Mutations in an antibody Fv against a thioredoxin domain-containing protein from Lysinibacillus

Target sequence: MNDHRRFLKSFSTNNVGDFFPNQLTLDIEGNTIDTSEISDSPCGYFVFLAGTNCDACNFSVIEEFINKYQKFNYLMLLQGSIEKVNINMDIYSCSMRLISNQLNGNGLIPSVLVINPKGQIVANGIFNSLDILEAIAWPLLHVYNDKKED

Starting Fv, with its heavy (H:) and light (L:) chains each numbered sequentially: VH: QVQLVQSGAEVKKPGSSVKVSCKASGGTFNKYTLSWVRQAPGQGLEWMGGILLLFGIPNYAQKFQGRVTITADESTSTAYMELSSLRSEDTAVYYCARDSNLGFNYAGFNYDKEVIWGQGTTVTVSS VL: QSALTQPASVSASPGQSITISCTGTSSDIGFYFFVSWYQQHPGKAPKLLIFDVSRRPSGVSHRFSGSKSGNTASLTISGLQAEDEADYYCSSLFGPGSWVFGTGTKVTVL

In silico complex, binder last:
């Protein structure tokens, strides 16, 4: 049984509508990252929550999505060893329990937070395919082609 | 009152296809998922797949991948399930069900957790 | 993806409480908090009793309650009544957007 799932507060917890914080504490040692850029992105921001001991986590789906949608900003918060994830993006090792508490999340992984340019979470969910990830991402994707000629 | 009304009973030969419709009346069609669940005589419920109505994105149970097609027409508030290469073991009652529980959340999505079932469509496959 | 395991039948007298188990794996019930319970009377479509493990839809009696521990979810019916005689199914998220049902339990009120 995967122990990282035991830190869930409540499944009914739903952070859609919340503003993403300007700082996250990553671990019990108190290491932090500055996340203030998430609230001021040009096209939007995706935060992936994942783990290396997560059988359902499909990192190739994340890589395919990032390669397809290059105008967005991306962050991965990973429970486990970063060297097991070979994706060209910002990745920080973390305690998923601490992250979930700070984000008022439900602790499910693999998941994504879809964040508009103002830093508000407009969608979240778990995924195992590109089609499902694109469905979750629709609030940002439906305007993707409207931003012609960078 | 939201209702899901399904098309009528069908008798089919092995090797043919069946297409069952599910029309939603009342309420907002596209803020939900619609699933197809079947029940063979004397057997339990079996999830076949569903469709995220807002975007028309289907998801299929592995057992039915390649034989089932789920579609929706927002203009008529109607979803469809087509099952091909029918066999006698496909004899069942086929239900549609509308659900807001996708496993993911959107701003503006309806979080009323009410699940509405259609009346069922009996499909009989016999030679 | 195997069906979730339920007892085939449970019986009790009016006024008693019963508990129906629903056992899955670490990939469904043990991983997700998306467990539902359905009641089905003969010849009728299923009716939702419990969603998200333990929550009741509007209009469902407080006599129905749900819980889970590890890979097993449970439905408890307290104060059993004649109209509770039906088939009961659990369901769980098995993967993103993917659902699986339990084998079903016939409840008999003696």
């Amino acid at each position: 049984m995967n122990d990282h799932r035991r830190f869930l507060k409540s499944f009914s917890t739903n952070n859609v509508g919340d503003f993403f914080p300007n700082q996250l504490t990553l671990d019990i040692e108190g290491n932090t990252i500055d996340t203030s850029e998430i609230s001021d992105s040009p096209c939007g921001y995706f935060v992936f929550l994942a783990g290396t001991n997560c059988d359902a986590c499909n990192f190739s789906v994340i890589e395919e999505f990032i390669n397809k949608y290059q105008k967005f900003n991306y962050l991965m918060l990973l429970q486990g060893s970063i060297e097991k994830v070979n994706i060209n993006m910002d990745i920080y090792s973390c305690s998923m329990r601490l992250i979930s508490n700070q984000l008022n999340g439900n602790g499910l992984i693999p998941s994504v937070l879809v964040i508009n340019p103002k830093g508000q979470i407009v969608a979240n969910g778990i995924f195992n395919s590109l089609d499902i990830l694109e469905a979750i991402a629709w609030p940002l994707l439906h305007v993707y082609n409207d931003k012609k000629e960078d | 009152q939201v209702q899901l009304v399904q098309s009528g009973a069908e008798v089919k030969k092995p090797g043919s296809s069946v297409k069952v419709s599910c029309k939603a009346s009342g309420g907002t069609f596209n803020k939900y998922t619609l699933s197809w669940v079947r029940q063979a005589p004397g057997q339990g419920l079996e999830w076949m797949g569903g469709i995220l109505l807002l975007f028309g994105i289907p998801n299929y149970a592995q057992k039915f991948q390649g034989r089932v097609t789920i579609t929706a027409d927002e203009s008529t508030s109607t979803a469809y399930m087509e099952l091909s290469s029918l066999r006698s073991e496909d004899t069942a009652v086929y239900y549609c069900a509308r659900d807001s529980n996708l496993g993911f959340n959107y701003a503006g999505f309806n979080y009323d957790k009410e699940v509405i079932w259609g009346q069922g469509t009996t499909v009989t496959v016999s030679s | 993806q195997s069906a979730l395991t339920q007892p085939a039948s449970v019986s009790a007298s009016p006024g008693q409480s019963i508990t129906i188990s629903c056992t899955g794996t670490s990939s469904d019930i043990g991983f997700y908090f998306f467990v539902s319970w359905y009641q089905q009377h003969p010849g009728k479509a299923p009716k939702l009793l419990i969603f998200d493990v333990s929550r009741r839809p509007s209009g469902v009696s407080h006599r129905f309650s749900g819980s889970k521990s590890g890979n097993t979810a449970s439905l408890t019916i307290s104060g059993l009544q004649a109209e509770d005689e039906a088939d009961y199914y659990c369901s769980s998220l098995f993967g993103p957007g993917s659902w699986v049902f339990g084998t079903g339990t016939k409840v008999t009120v003696l």

All structures and binding effects described here are computed, and none has been tested experimentally.

The first design combines H:Phe55Leu, H:Asn105Asp and L:Gly30Tyr. H:Phe55 in CDR-H2 rests on target Ala135 and Trp138, H:Asn105 in CDR-H3 meets target Asn14 and hydrogen-bonds to Asn124, and L:Gly30 in CDR-L1 has no stable contact. Against the starting Fv, the mutations are predicted to give a poorer binder. No reliable binding mode emerges, possibly because an aromatic ring and an amide hydrogen-bond donor are lost together.

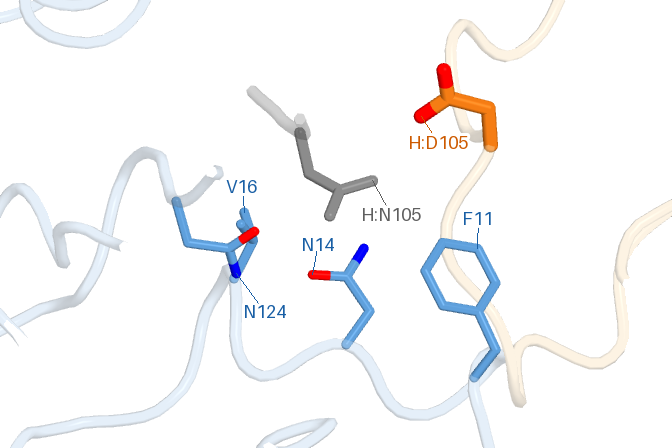
H:Asn105Asp overlaid on the starting pose near target Phe11, Asn14, Val16 and Asn124, with the old side chain gray, the new one orange and target residues blue. Throughout, dashed lines are the polar contacts of just the one model drawn; the discussion ignores those that don't recur across predictions.

H:Gly103His alters a CDR-H3 residue that grazes target Gly125 and Ile126. Put simply, the mutation is expected to make the Fv stick less tightly. Its placement becomes uncertain, suggesting that the loop needs glycine's small size or flexibility beside this target strand.

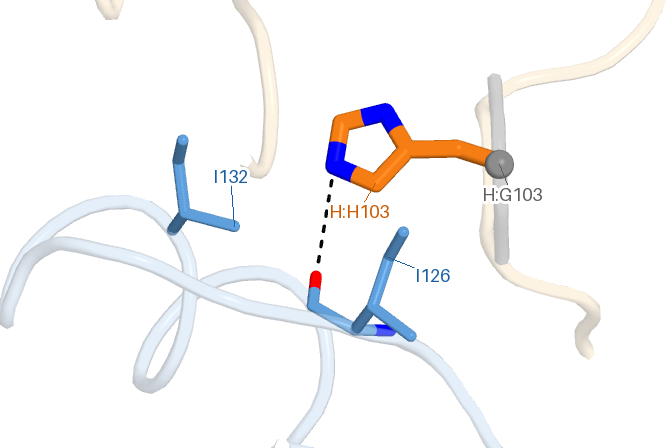
H:Gly103His near target Ile126 and Ile132.

The next design carries L:Ser26Asp, L:Asp52Tyr and L:Pro96Gly. L:Ser26 in CDR-L1 has no lasting contact, L:Asp52 in CDR-L2 brushes target Phe11, and L:Pro96 in CDR-L3 lies against target Ile126, Phe127 and Asn128. Under these mutations, predicted binding is worse. The complex is poorly defined. Losing proline's packing and rigidity could contribute, although its effect is not isolated.

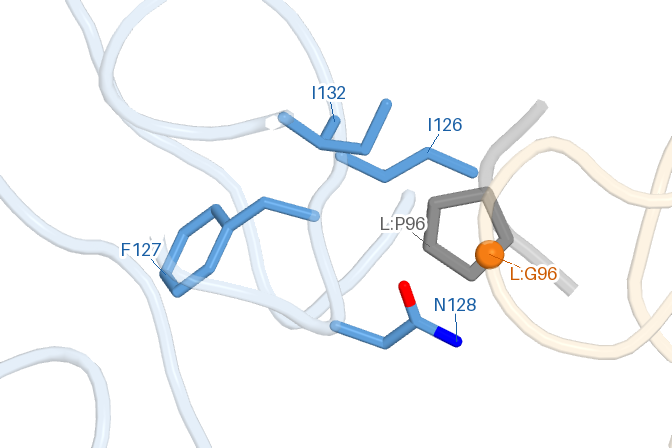
L:Pro96Gly overlaid on the earlier pose near target Ile126, Phe127, Asn128 and Ile132.

H:Leu102Pro and H:Tyr111Glu change two CDR-H3 residues without steady contacts, while L:Tyr32Ser shortens a CDR-L1 residue lying on target Ile126. Modeled binding shows a loss relative to the working design, still the starting Fv. No dependable pose is found. Serine may cover the isoleucine poorly, or the other mutations may distort CDR-H3.

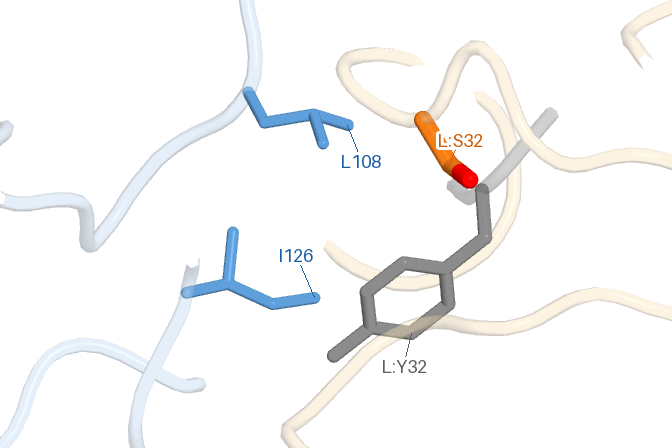
L:Tyr32Ser near target Leu108 and Ile126.

H:Lys113Tyr replaces a CDR-H3 residue with no stable contact, and L:Phe33Gly removes a CDR-L1 ring from target Phe11. The computed hold on the target is much tighter, and this becomes the working design. Neither new residue makes a steady contact, but the Fv shifts: H:Gly103 gains a backbone hydrogen bond with target Ile126, and L:Phe34 leaves target Leu108. Removing the ring may allow a better fit, though either mutation could be responsible.

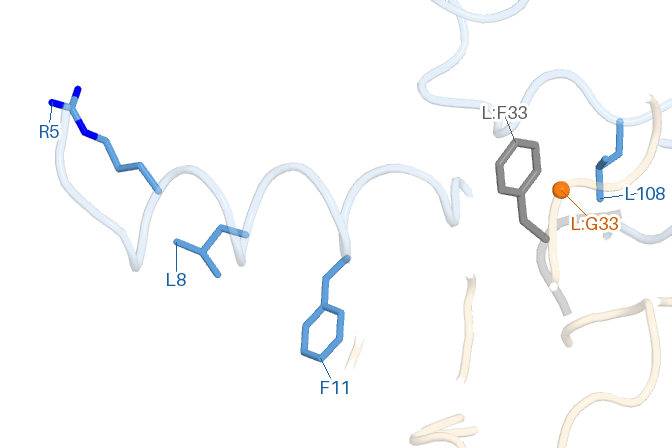
L:Phe33Gly near target Arg5, Leu8, Phe11 and Leu108.

L:Phe94Lys changes a CDR-L3 residue that does not consistently reach the target. Against the working design, it is predicted to give a better binder, and it is kept. The lysine also lacks steady contacts, but L:Phe31 now meets target Arg5, L:Phe34 meets target Phe11, and L:Asp52 hydrogen-bonds to target Ser10. The benefit is probably indirect, through an adjustment of the light-chain loops.

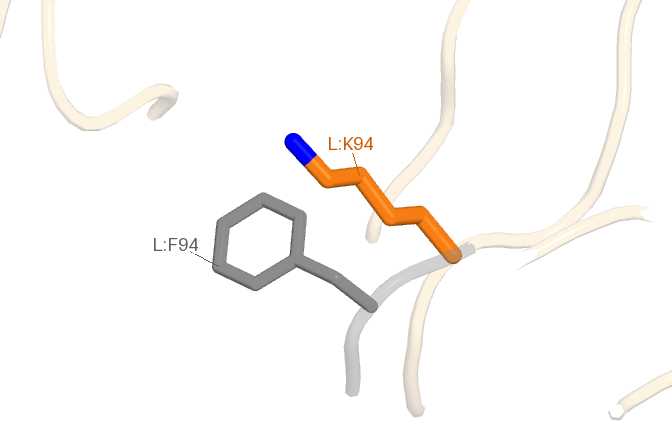
L:Phe94Lys, with no target residue close enough to be drawn.

H:Phe55Tyr, L:Tyr32Gly and L:Pro96Ser alter the residues that lie, respectively, on target Ala135 and Trp138, on Ile126, and on Ile126 through Asn128. Together they are expected to make the Fv stick far less tightly. The model cannot place it reliably. Thinning the nonpolar cover of Ile126 is one plausible cause, and the added hydroxyl at H:55 is another.

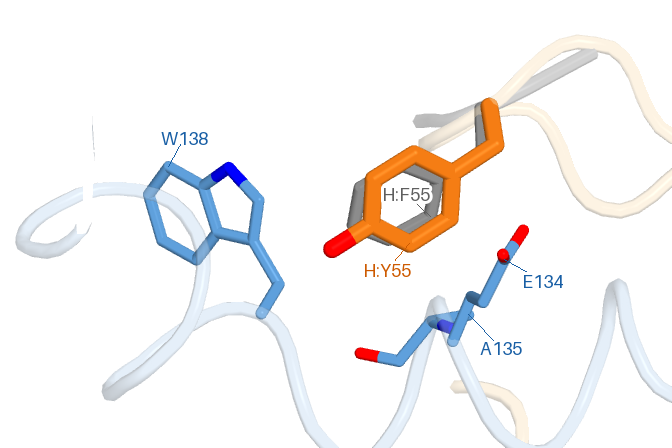
H:Phe55Tyr overlaid on the earlier pose near target Glu134, Ala135 and Trp138.

H:Ser100Pro and H:Tyr111Val in CDR-H3, with L:Ser26His in CDR-L1, replace three residues lacking steady contacts. Predicted binding is better, and all three enter the working design. Of the new residues, only H:Val111 reaches the target, grazing Phe7. The Fv shifts so that H:Leu54, H:Ile57 and H:Phe104 gain contacts with target Trp138, Ile132 and Ala135, respectively. Light-chain contacts are lost between L:Phe31 and target Arg5, L:Asp52 and target Ser10, and L:Leu93 and target Phe11. Fuller packing on the target helix may outweigh these losses.

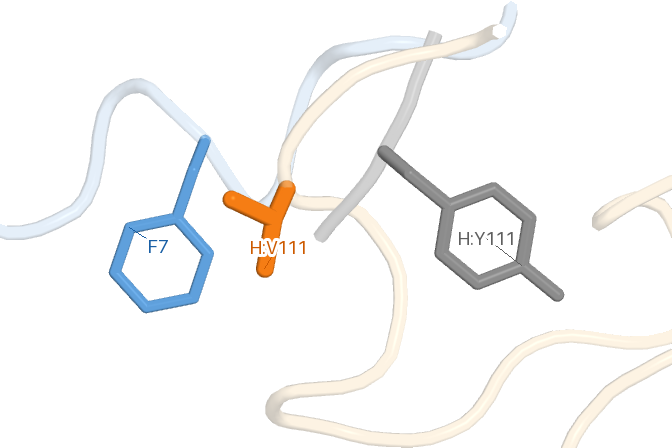
H:Tyr111Val near target Phe7.

H:Tyr106Gly, H:Ala107Tyr and H:Asn110Ile all fall in CDR-H3. H:Tyr106 packs against target Ala123, Ile136, Trp138 and Pro139 and hydrogen-bonds to the Ala135 backbone. H:Ala107 packs and pairs backbones with target Val122, while H:Asn110 skims target Phe7, Leu8 and Ser10. Modeled binding shows a large loss relative to the working design. No convincing complex forms, perhaps because glycine vacates a nonpolar site while the new tyrosine crowds the strand.

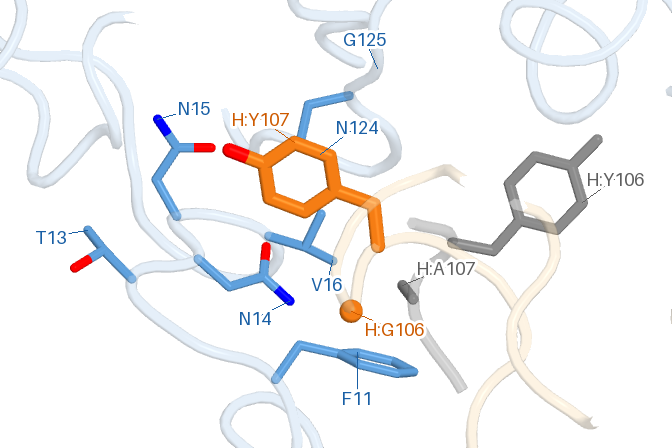
H:Tyr106Gly and H:Ala107Tyr overlaid on the earlier pose near target Phe11, Asn14, Val16 and Asn124.

H:Phe55Tyr returns, now with H:Asn105Phe. H:Phe55 rests on target Ala135 and Trp138, while H:Asn105 touches target Phe11 and Asn14 and hydrogen-bonds to Asn124. The computed hold is much looser. The binding mode is unresolved. Phenylalanine cannot reproduce the amide's hydrogen bonding, but H:Phe55Tyr remains a possible cause too.

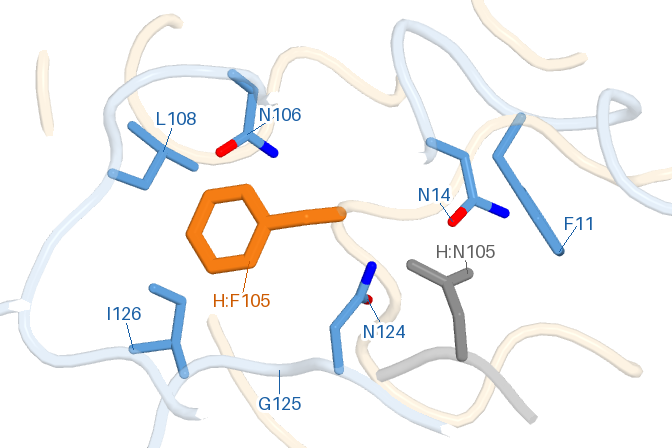
H:Asn105Phe overlaid on the earlier pose near target Phe11, Asn14, Asn124 and Ile126.

H:Asn105Ala and H:Tyr106Lys replace the neighbors that engage target Asn124 and the helix around Ile136. Against the working design, they are predicted to give a far poorer binder. No trustworthy pose results. Alanine lacks the amide, and lysine would bring charge to a nonpolar patch, so both may contribute.

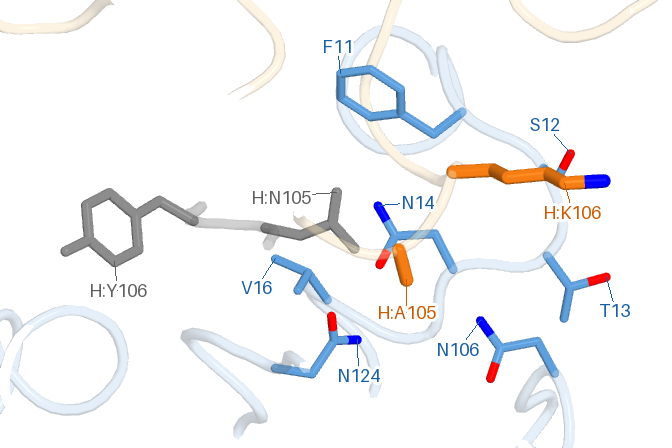
H:Asn105Ala and H:Tyr106Lys overlaid on the earlier pose near target Phe11, Asn14, Val16 and Asn124.

H:Asn110Pro changes a residue lightly touching target Phe7, Leu8 and Ser10. The Fv is expected to stick about as tightly as before, and the mutation is not kept. Proline grazes only Leu8, suggesting that these marginal contacts matter little.

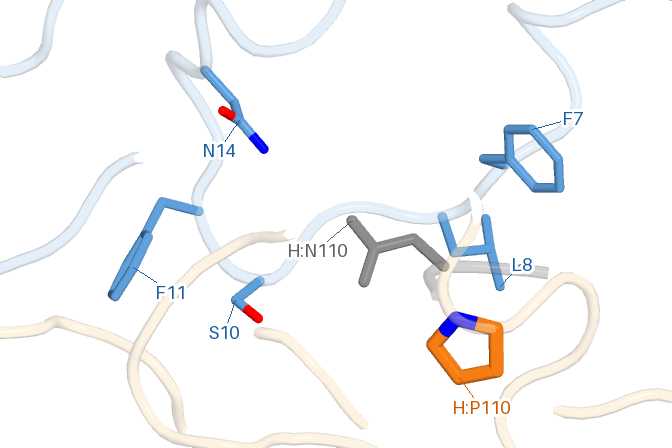
H:Asn110Pro near target Phe7, Leu8, Ser10, Phe11 and Asn14.

The next design combines H:Tyr106Leu, H:Gly108Arg and L:Asp52Ser. H:Tyr106 spans target Ala123 and the helix from Ala135 to Pro139, and H:Gly108 in CDR-H3 brushes target Phe7 and Leu8. L:Asp52 contacts target Phe11 and hydrogen-bonds to Ser12. Predicted binding is essentially unaffected, and the working design stands. H:Leu106 retains only target Pro139, H:Arg108 grazes Leu8, and L:Ser52 skims Ser10 and Phe11. Leucine may preserve enough nonpolar bulk, but the contacts do not explain why so many losses are tolerated.

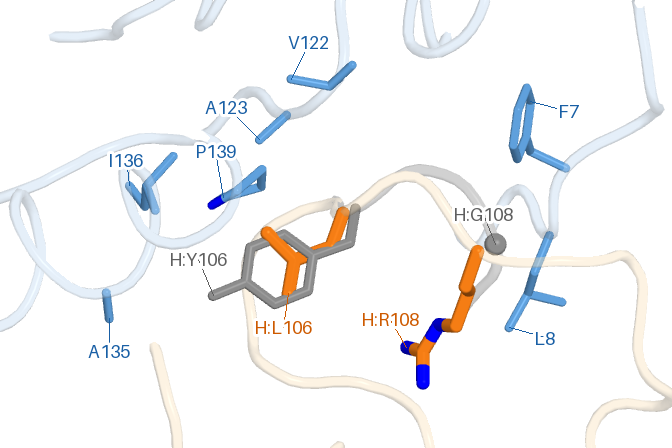
H:Tyr106Leu and H:Gly108Arg near target Phe7, Leu8, Val122, Ala123, Ile136 and Pro139.

H:Gly108Leu and H:Val111Glu replace residues that graze target Phe7 and, for the glycine, Leu8. Modeled binding shows a loss relative to the working design. H:Leu108 adds no firmer contact, and H:Glu111 loses touch with the target. A carboxylate may suit this nonpolar edge poorly, though neither design containing H:Glu111 tests it alone.

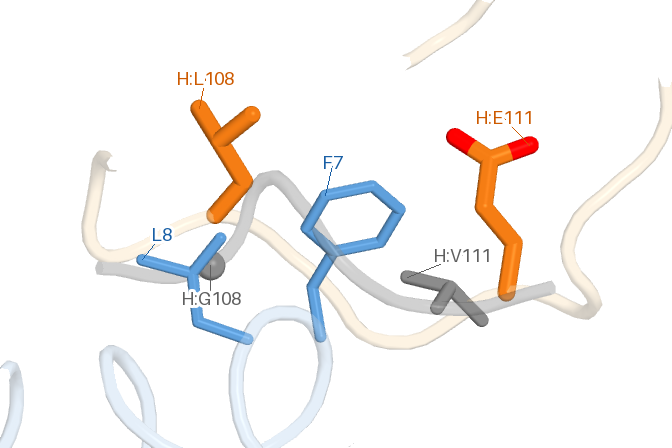
H:Gly108Leu and H:Val111Glu near target Phe7 and Leu8.

H:Phe104Gly removes a CDR-H3 ring that sits on target Ala135 and Ile136. The computed hold is much looser. The Fv has no well-defined pose, which suggests that the ring anchors the loop on the helix and that flexible glycine cannot substitute.

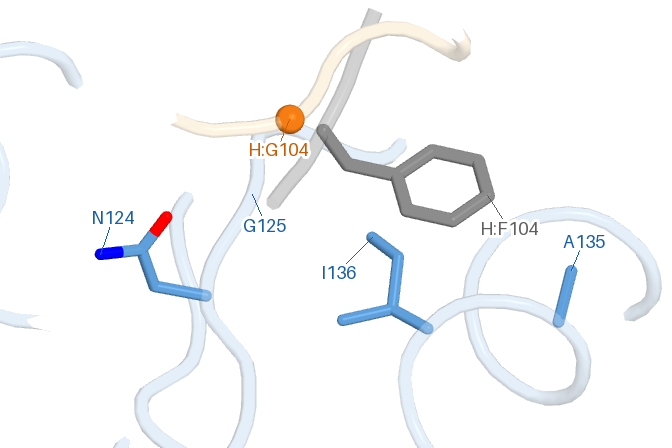
H:Phe104Gly overlaid on the earlier pose near target Asn124, Gly125, Ala135 and Ile136.

The best design carries H:Ser100Pro, H:Tyr111Val, H:Lys113Tyr, L:Ser26His, L:Phe33Gly and L:Phe94Lys. It has a confidently modeled interface and is predicted to bind far better than the starting Fv.

Final sequence: VH: QVQLVQSGAEVKKPGSSVKVSCKASGGTFNKYTLSWVRQAPGQGLEWMGGILLLFGIPNYAQKFQGRVTITADESTSTAYMELSSLRSEDTAVYYCARDPNLGFNYAGFNVDYEVIWGQGTTVTVSS VL: QSALTQPASVSASPGQSITISCTGTHSDIGFYGFVSWYQQHPGKAPKLLIFDVSRRPSGVSHRFSGSKSGNTASLTISGLQAEDEADYYCSSLKGPGSWVFGTGTKVTVL

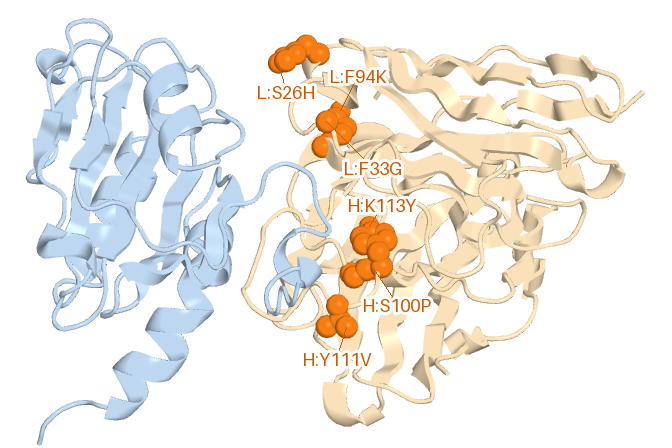
The final complex, with the target pale blue, the Fv pale orange and side chains that differ from the start as orange spheres.

The predictions favor nonpolar cover of the target helix from Asp131 to Pro139, supplied by H:Leu54, H:Phe55, H:Ile57, H:Phe104, H:Tyr106 and L:Pro96. Along the target strand from Val122 to Ile126, they favor glycine at H:103, an amide at H:105, a small residue at H:107 and an aromatic ring at L:32. Target Phe11 is surrounded by residues including H:Tyr113 and L:Phe34, with L:Asp52 and L:Arg55 hydrogen-bonding to its loop.

The clearest changes to avoid, each tested alone, are histidine at H:103 and glycine at H:104. Evidence against replacing H:Phe55, H:Asn105, H:Ala107, L:Tyr32 or L:Pro96, or placing glutamate at H:111, comes only from combined mutations. H:106 tolerates leucine in one combination, whereas designs with glycine or lysine there fare badly. The predicted gains come mostly from mutations at positions with little direct contact, which appear to change how the existing contact residues settle on the target.